Engineer: The target is the CdiI immunity protein domain-containing protein from Paenibacillus.

Target sequence: MSKSKNLDTYKWFISGYFNISYRWNELEMAINNFIEYEEKKEVEKLLAEVNFIKELGDWEYLRKVNIETAEIYYDEDRNKEFIRIMISVLTEKLKV

Starting minibinder: SRAILEALIRRSRSLNAFLIRARRRLRRLRAAAGGGGDPDEIRELEEVMAEAEKERKEVEKLIFEYFIENLDFGDYLNQEVVLAAQ

Analyst: All structures and outcomes here are computed predictions, untested by experiment.

Engineer: Does L19F+R27E+E60I in the binder cost us any binding?

Analyst: Yes, predicted binding falls sharply. On the binder's first helix, F19 rests more fully against target W12, but R27's salt bridges to target E38 and E42 give way to a glutamate near E38. On the second helix, I60 cannot keep E60's hydrogen bond to target N19. Charge repulsion and lost polar contacts probably both hurt.

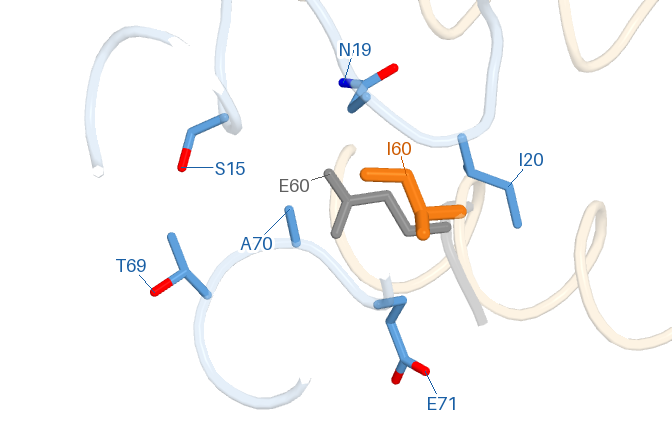
E60I, with the old side chain gray, the new one orange, and target residues including N19, I20 and E71 blue. Throughout, dashed lines are the polar contacts of just the one model drawn; the text follows the consensus of the predictions, so the two can differ.

Engineer: True or false: compared with the parent sequence, still our starting design, L19A+E60D changes binding very little.

Analyst: True, as modelled, so the parent sequence stays. Binder A19 touches target W12, and the shorter D60 keeps its charge, the bond to target N19 and contact with target I20 and E71. Binder R27 loses target E42 but retains E38.

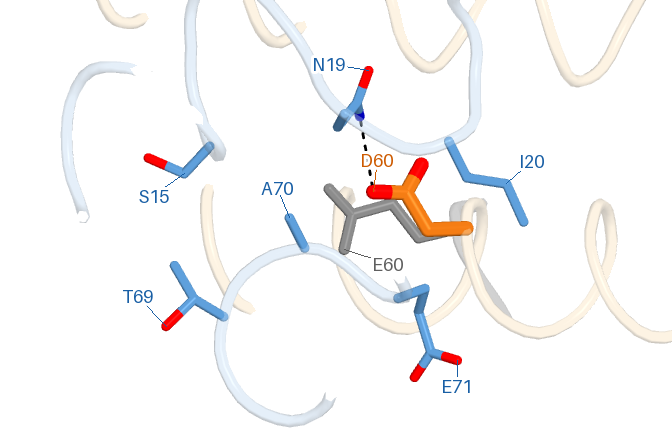
E60D beside target N19, I20 and E71.

Engineer: With N78V, would the binder hold the target more firmly?

Analyst: No, less firmly, by prediction. This binder loop residue only grazes the target around Y73, whereas valine settles against target I20. Binder S12 also loses its hydrogen bond to target N19, so the new hydrophobic contact may come at the expense of fit elsewhere.

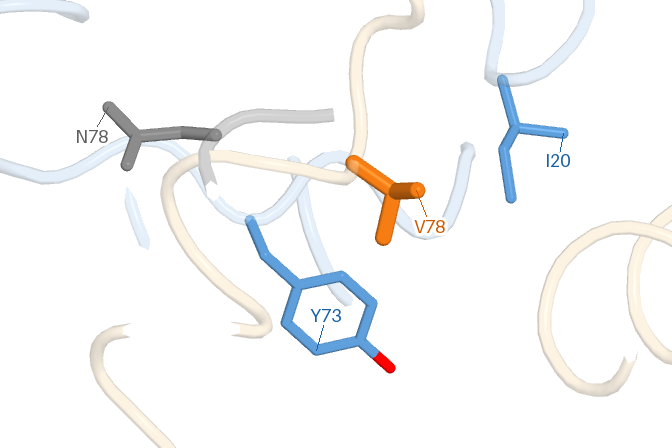
N78V near target I20 and Y73, with the old binder overlaid on the new pose.

Engineer: Does N16A cost us anything?

Analyst: Yes, a great deal of predicted binding. On the first helix, binder N16 hydrogen-bonds to the backbone of target G16. Alanine still touches G16 but cannot make that bond, and binder S12's bond to target N19 also goes. As the only replacement, it suggests that asparagine's amide helps organize this polar patch.

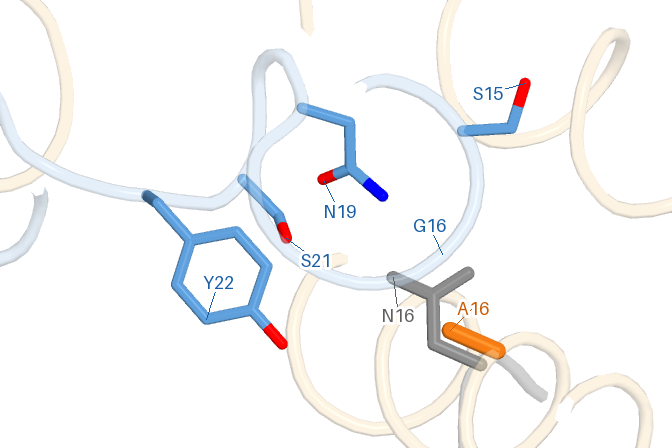
N16A beside target G16, N19 and Y22.

Engineer: True or false: I20V+R27Y makes little difference to binding.

Analyst: False; computed binding deteriorates badly. The smaller binder V20 still meets target W12 and Y17, but Y27 finds no lasting partner in place of the salt bridges to target E38 and E42. Binder N16 also loses its bond to target G16. The missing positive charge is a plausible cause, though the replacements aren't separated.

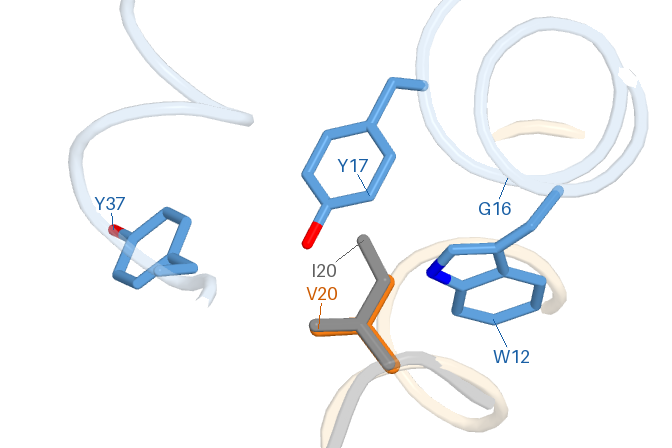
Binder I20V with target W12, Y17 and Y37.

Engineer: Would F64V+Y76E+L77Y give a firmer hold?

Analyst: Yes, the predicted hold is firmer, and this candidate becomes the parent sequence. On the third helix, binder Y76 lies along target S21, Y22 and R23, hydrogen-bonding to R23; E76 forms a salt bridge with that arginine instead. Binder position 77 moves from target I20 to R23, while V64 keeps target I20 and exchanges Y73 for E71. An acid and an aromatic ring both suit arginine, but no single replacement can take the credit.

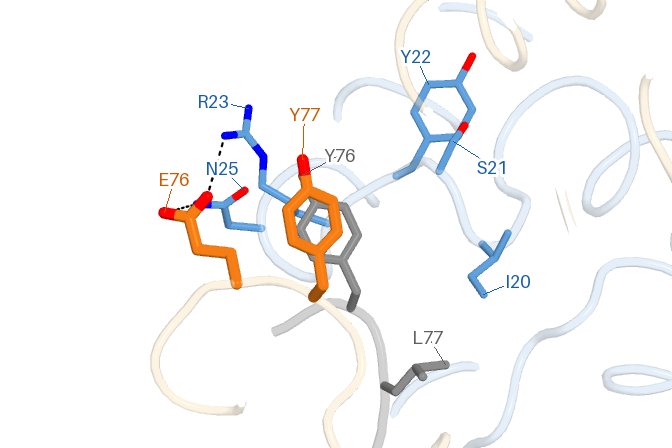
Y76E+L77Y near target I20, Y22 and R23, with the old binder overlaid on the new pose.

Engineer: Do we give up any binding with N16D+E60N+N78G?

Analyst: Yes, predicted binding drops. Binder D16 hydrogen-bonds to target N19 and Y22 but no longer to the G16 backbone, perhaps because aspartate lacks asparagine's donor group. Binder N60 loses target N19 and E71, and G78 gives up the bond that N78 makes to target Y73's backbone in this parent sequence.

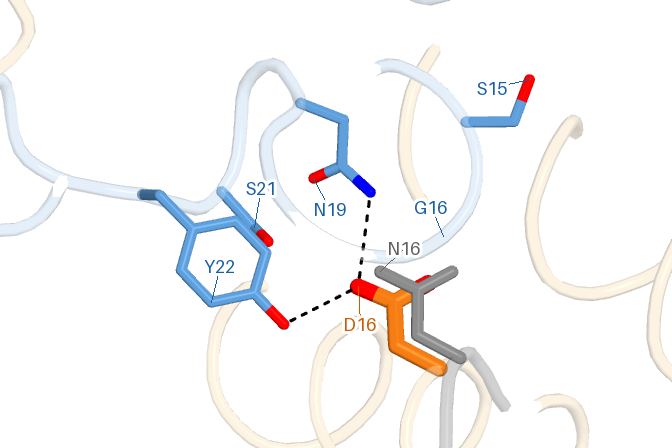
N16D among target G16, N19 and Y22.

Engineer: True or false: I63W+Y77W leaves binding nearly unchanged.

Analyst: False; modelled binding is far weaker. Binder W63 touches target I20 as isoleucine does, and W77 adds target Y22 to its R23 contact. However, binder F67 leaves target I20, and binder E60 and V64 leave target E71. The larger rings may disturb how the second helix sits.

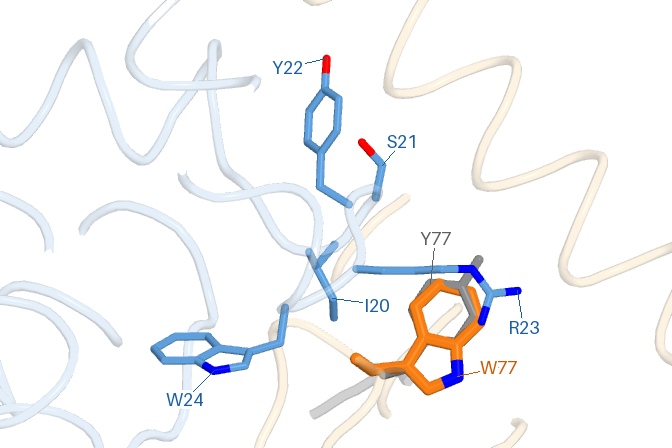
Y77W beside target Y22, R23 and W24.

Engineer: Would the binder grip more tightly with R27V+Y77E+E80D?

Analyst: No, it is expected to grip much less tightly. Binder V27 loses the salt bridges to target E38 and E42, and the shorter D80 loses E80's bridge to target R78. Binder E77 stays against target R23 and gains a bond to target W24's backbone, apparently too little to compensate.

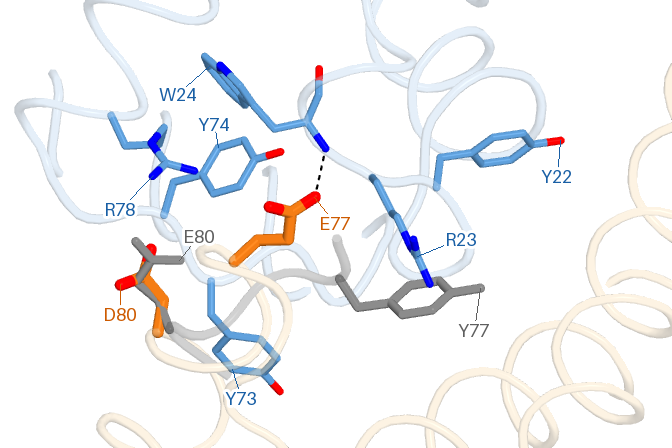
Y77E+E80D near target R23, W24 and R78, with the old binder overlaid on the new pose.

Engineer: Does V81M cost any binding?

Analyst: No, it gains predicted binding and joins the parent sequence. On the fourth helix, both valine and methionine lie against target Y73. Binder V64 now reaches that tyrosine too, while binder N78 and Q79 gain bonds to the backbones of target W24 and Y73, respectively. The longer, flexible side chain may let the neighboring loop settle better.

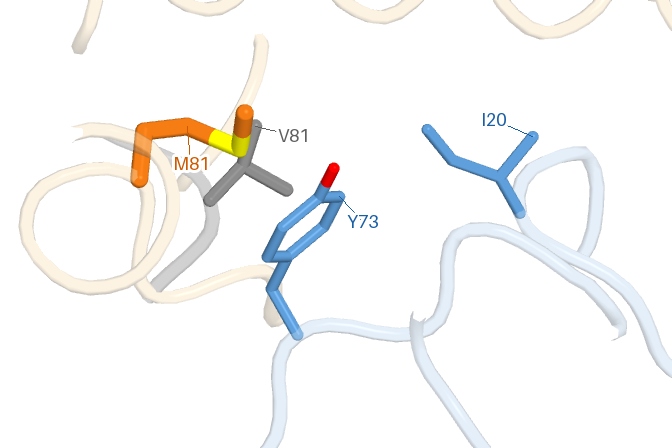
V81M with target I20 and Y73.

Engineer: True or false: N16L+R24Y hardly affects binding.

Analyst: False; predicted binding is much worse. In the parent sequence, binder N16 touches target G16 and binder R24 only brushes target Y37. This candidate cannot be placed reliably on the target, so there are no new contacts to explain the result.

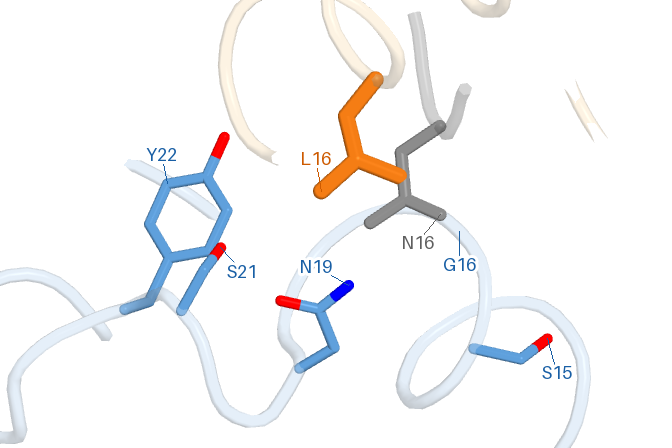
N16L with target S15, G16 and N19.

Engineer: With R27K+L83M, would the hold be stronger?

Analyst: No, it is predicted to be weaker. Binder K27 stays positive, yet only skims target E38, where arginine forms a salt bridge. On the fourth helix, M83 loses leucine's contact with target Y73 and Y74. Arginine's reach may matter as well as its charge, though either replacement could be responsible.

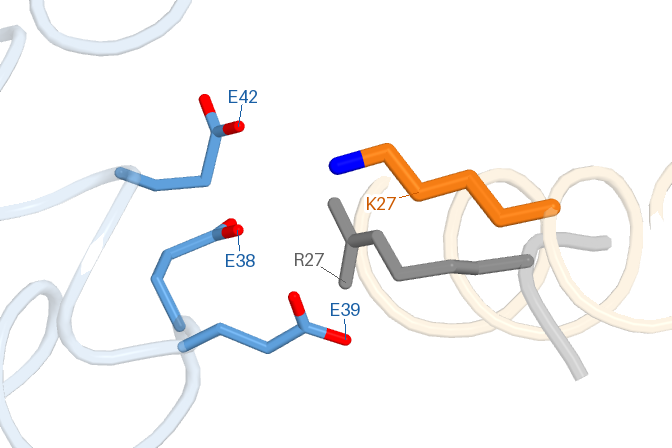
R27K near target E38, E39 and E42.

Engineer: Is there a binding cost to E80N?

Analyst: Yes, computed binding declines. Binder E80 sits near target D75, so removing its charge might seem helpful. But N80 makes only glancing contact, and the backbone-to-backbone hydrogen bond with target Y73 disappears. The loop's shape may matter more than the repulsion.

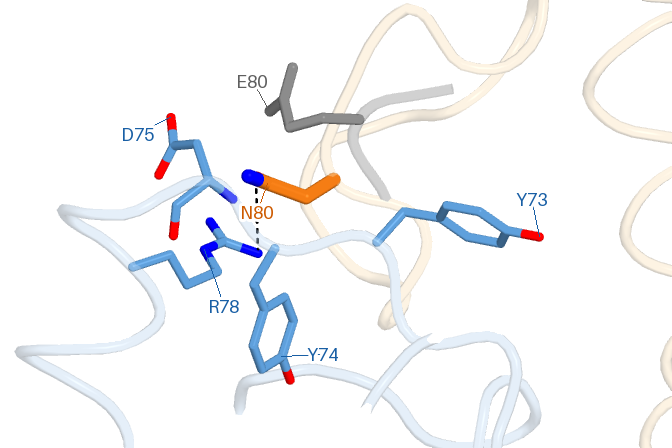
E80N beside target Y73, D75 and R78.

Engineer: True or false: K61T+E76K+Y77Q changes binding very little.

Analyst: False; predicted binding falls steeply. Binder T61 loses lysine's salt bridge to target E71, and K76 loses glutamate's bridge to target R23. Binder Q77 touches target Y74 instead of lying across S21, Y22 and R23. Losing charge pairing and aromatic packing together probably explains the drop.

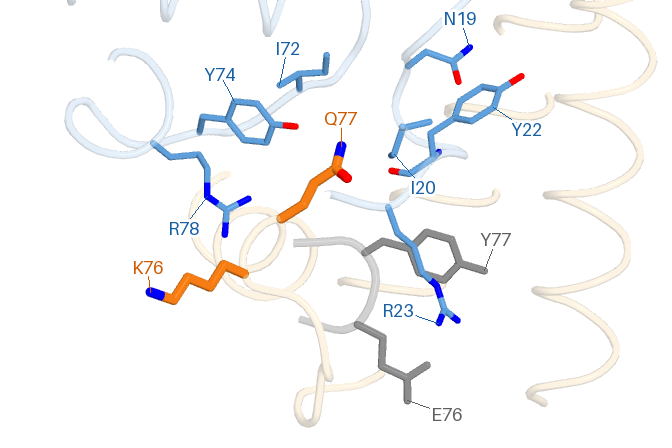
E76K+Y77Q near target Y22, R23 and Y74, with the old binder overlaid on the new pose.

Engineer: Would V64R+F67R+Q79L hold the target more firmly?

Analyst: No, less firmly, as modelled. Binder R64 adds a salt bridge to target E71 and a hydrogen bond to Y73. But R67 trades packing against target I20 for a bond to its backbone, and brings positive charge near target R23. Binder L79 loses glutamine's contacts with target I20 and Y73. Those costs seem to outweigh the new bonds.

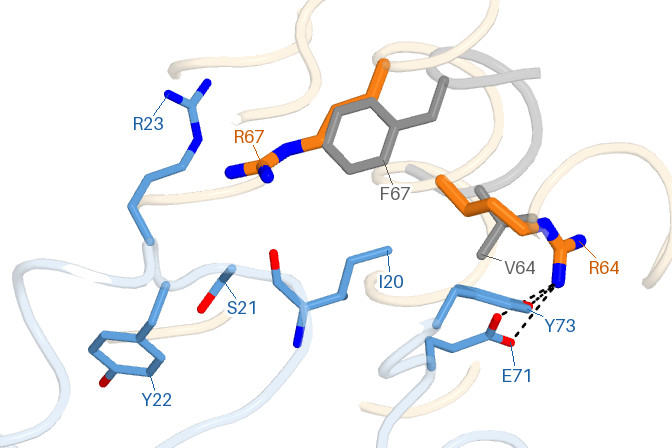
V64R+F67R among target I20, R23, E71 and Y73.

Engineer: Does E53R+Y66V cost us anything in binding?

Analyst: No, predicted binding improves, and both replacements are kept. Neither second-helix position touches the target steadily before or after, so direct contacts don't explain it. Elsewhere, binder N16 regains hydrogen bonds to target G16 and N19, and binder K57 gains a salt bridge to target E71, suggesting an indirect effect.

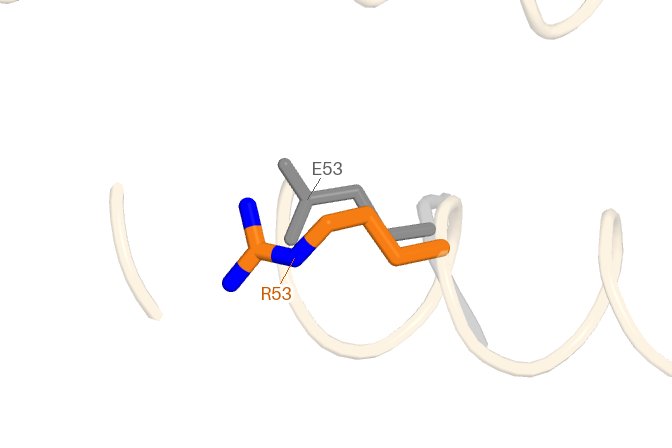
E53R, with no target residue close enough to be drawn.

Engineer: Which candidate is best overall?

Analyst: That one, carrying E53R+F64V+Y66V+Y76E+L77Y+V81M. It is predicted to bind far better than the starting design, with a confidently modelled interface.

Final sequence: SRAILEALIRRSRSLNAFLIRARRRLRRLRAAAGGGGDPDEIRELEEVMAEARKERKEVEKLIVEVFIENLDFGDEYNQEMVLAAQ

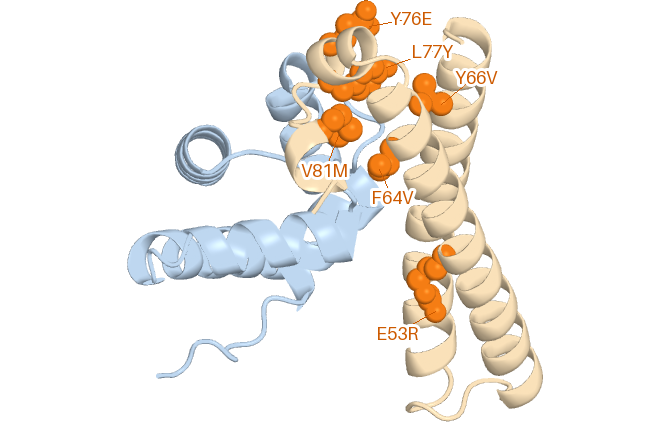
The whole final complex, with the target pale blue, the binder pale orange, and side chains that differ from the start as orange spheres.

Engineer: What does this target want from a binder?

Analyst: On the binder's first helix, the predictions favor asparagine at 16, beside target G16 and N19, and arginine at 27, reaching target E38 and E42. On the second, they favor an acid at 60 for target N19, lysines at 57 and 61 for target E71, and hydrophobic I63 and F67 against target I20. Target R23 appears best served by an acid at binder 76 and tyrosine at 77. Around target Y73, they favor the binder's N78, Q79 and E80 loop, followed by hydrophobic M81 and L83.

They disfavor removing the amide at binder 16, breaking the charge pairs, adding tryptophans at 63 and 77 together, or altering that loop. Only binder positions 16, 78, 80 and 81 are changed alone, so the other preferences are inferred from contacts and combined replacements.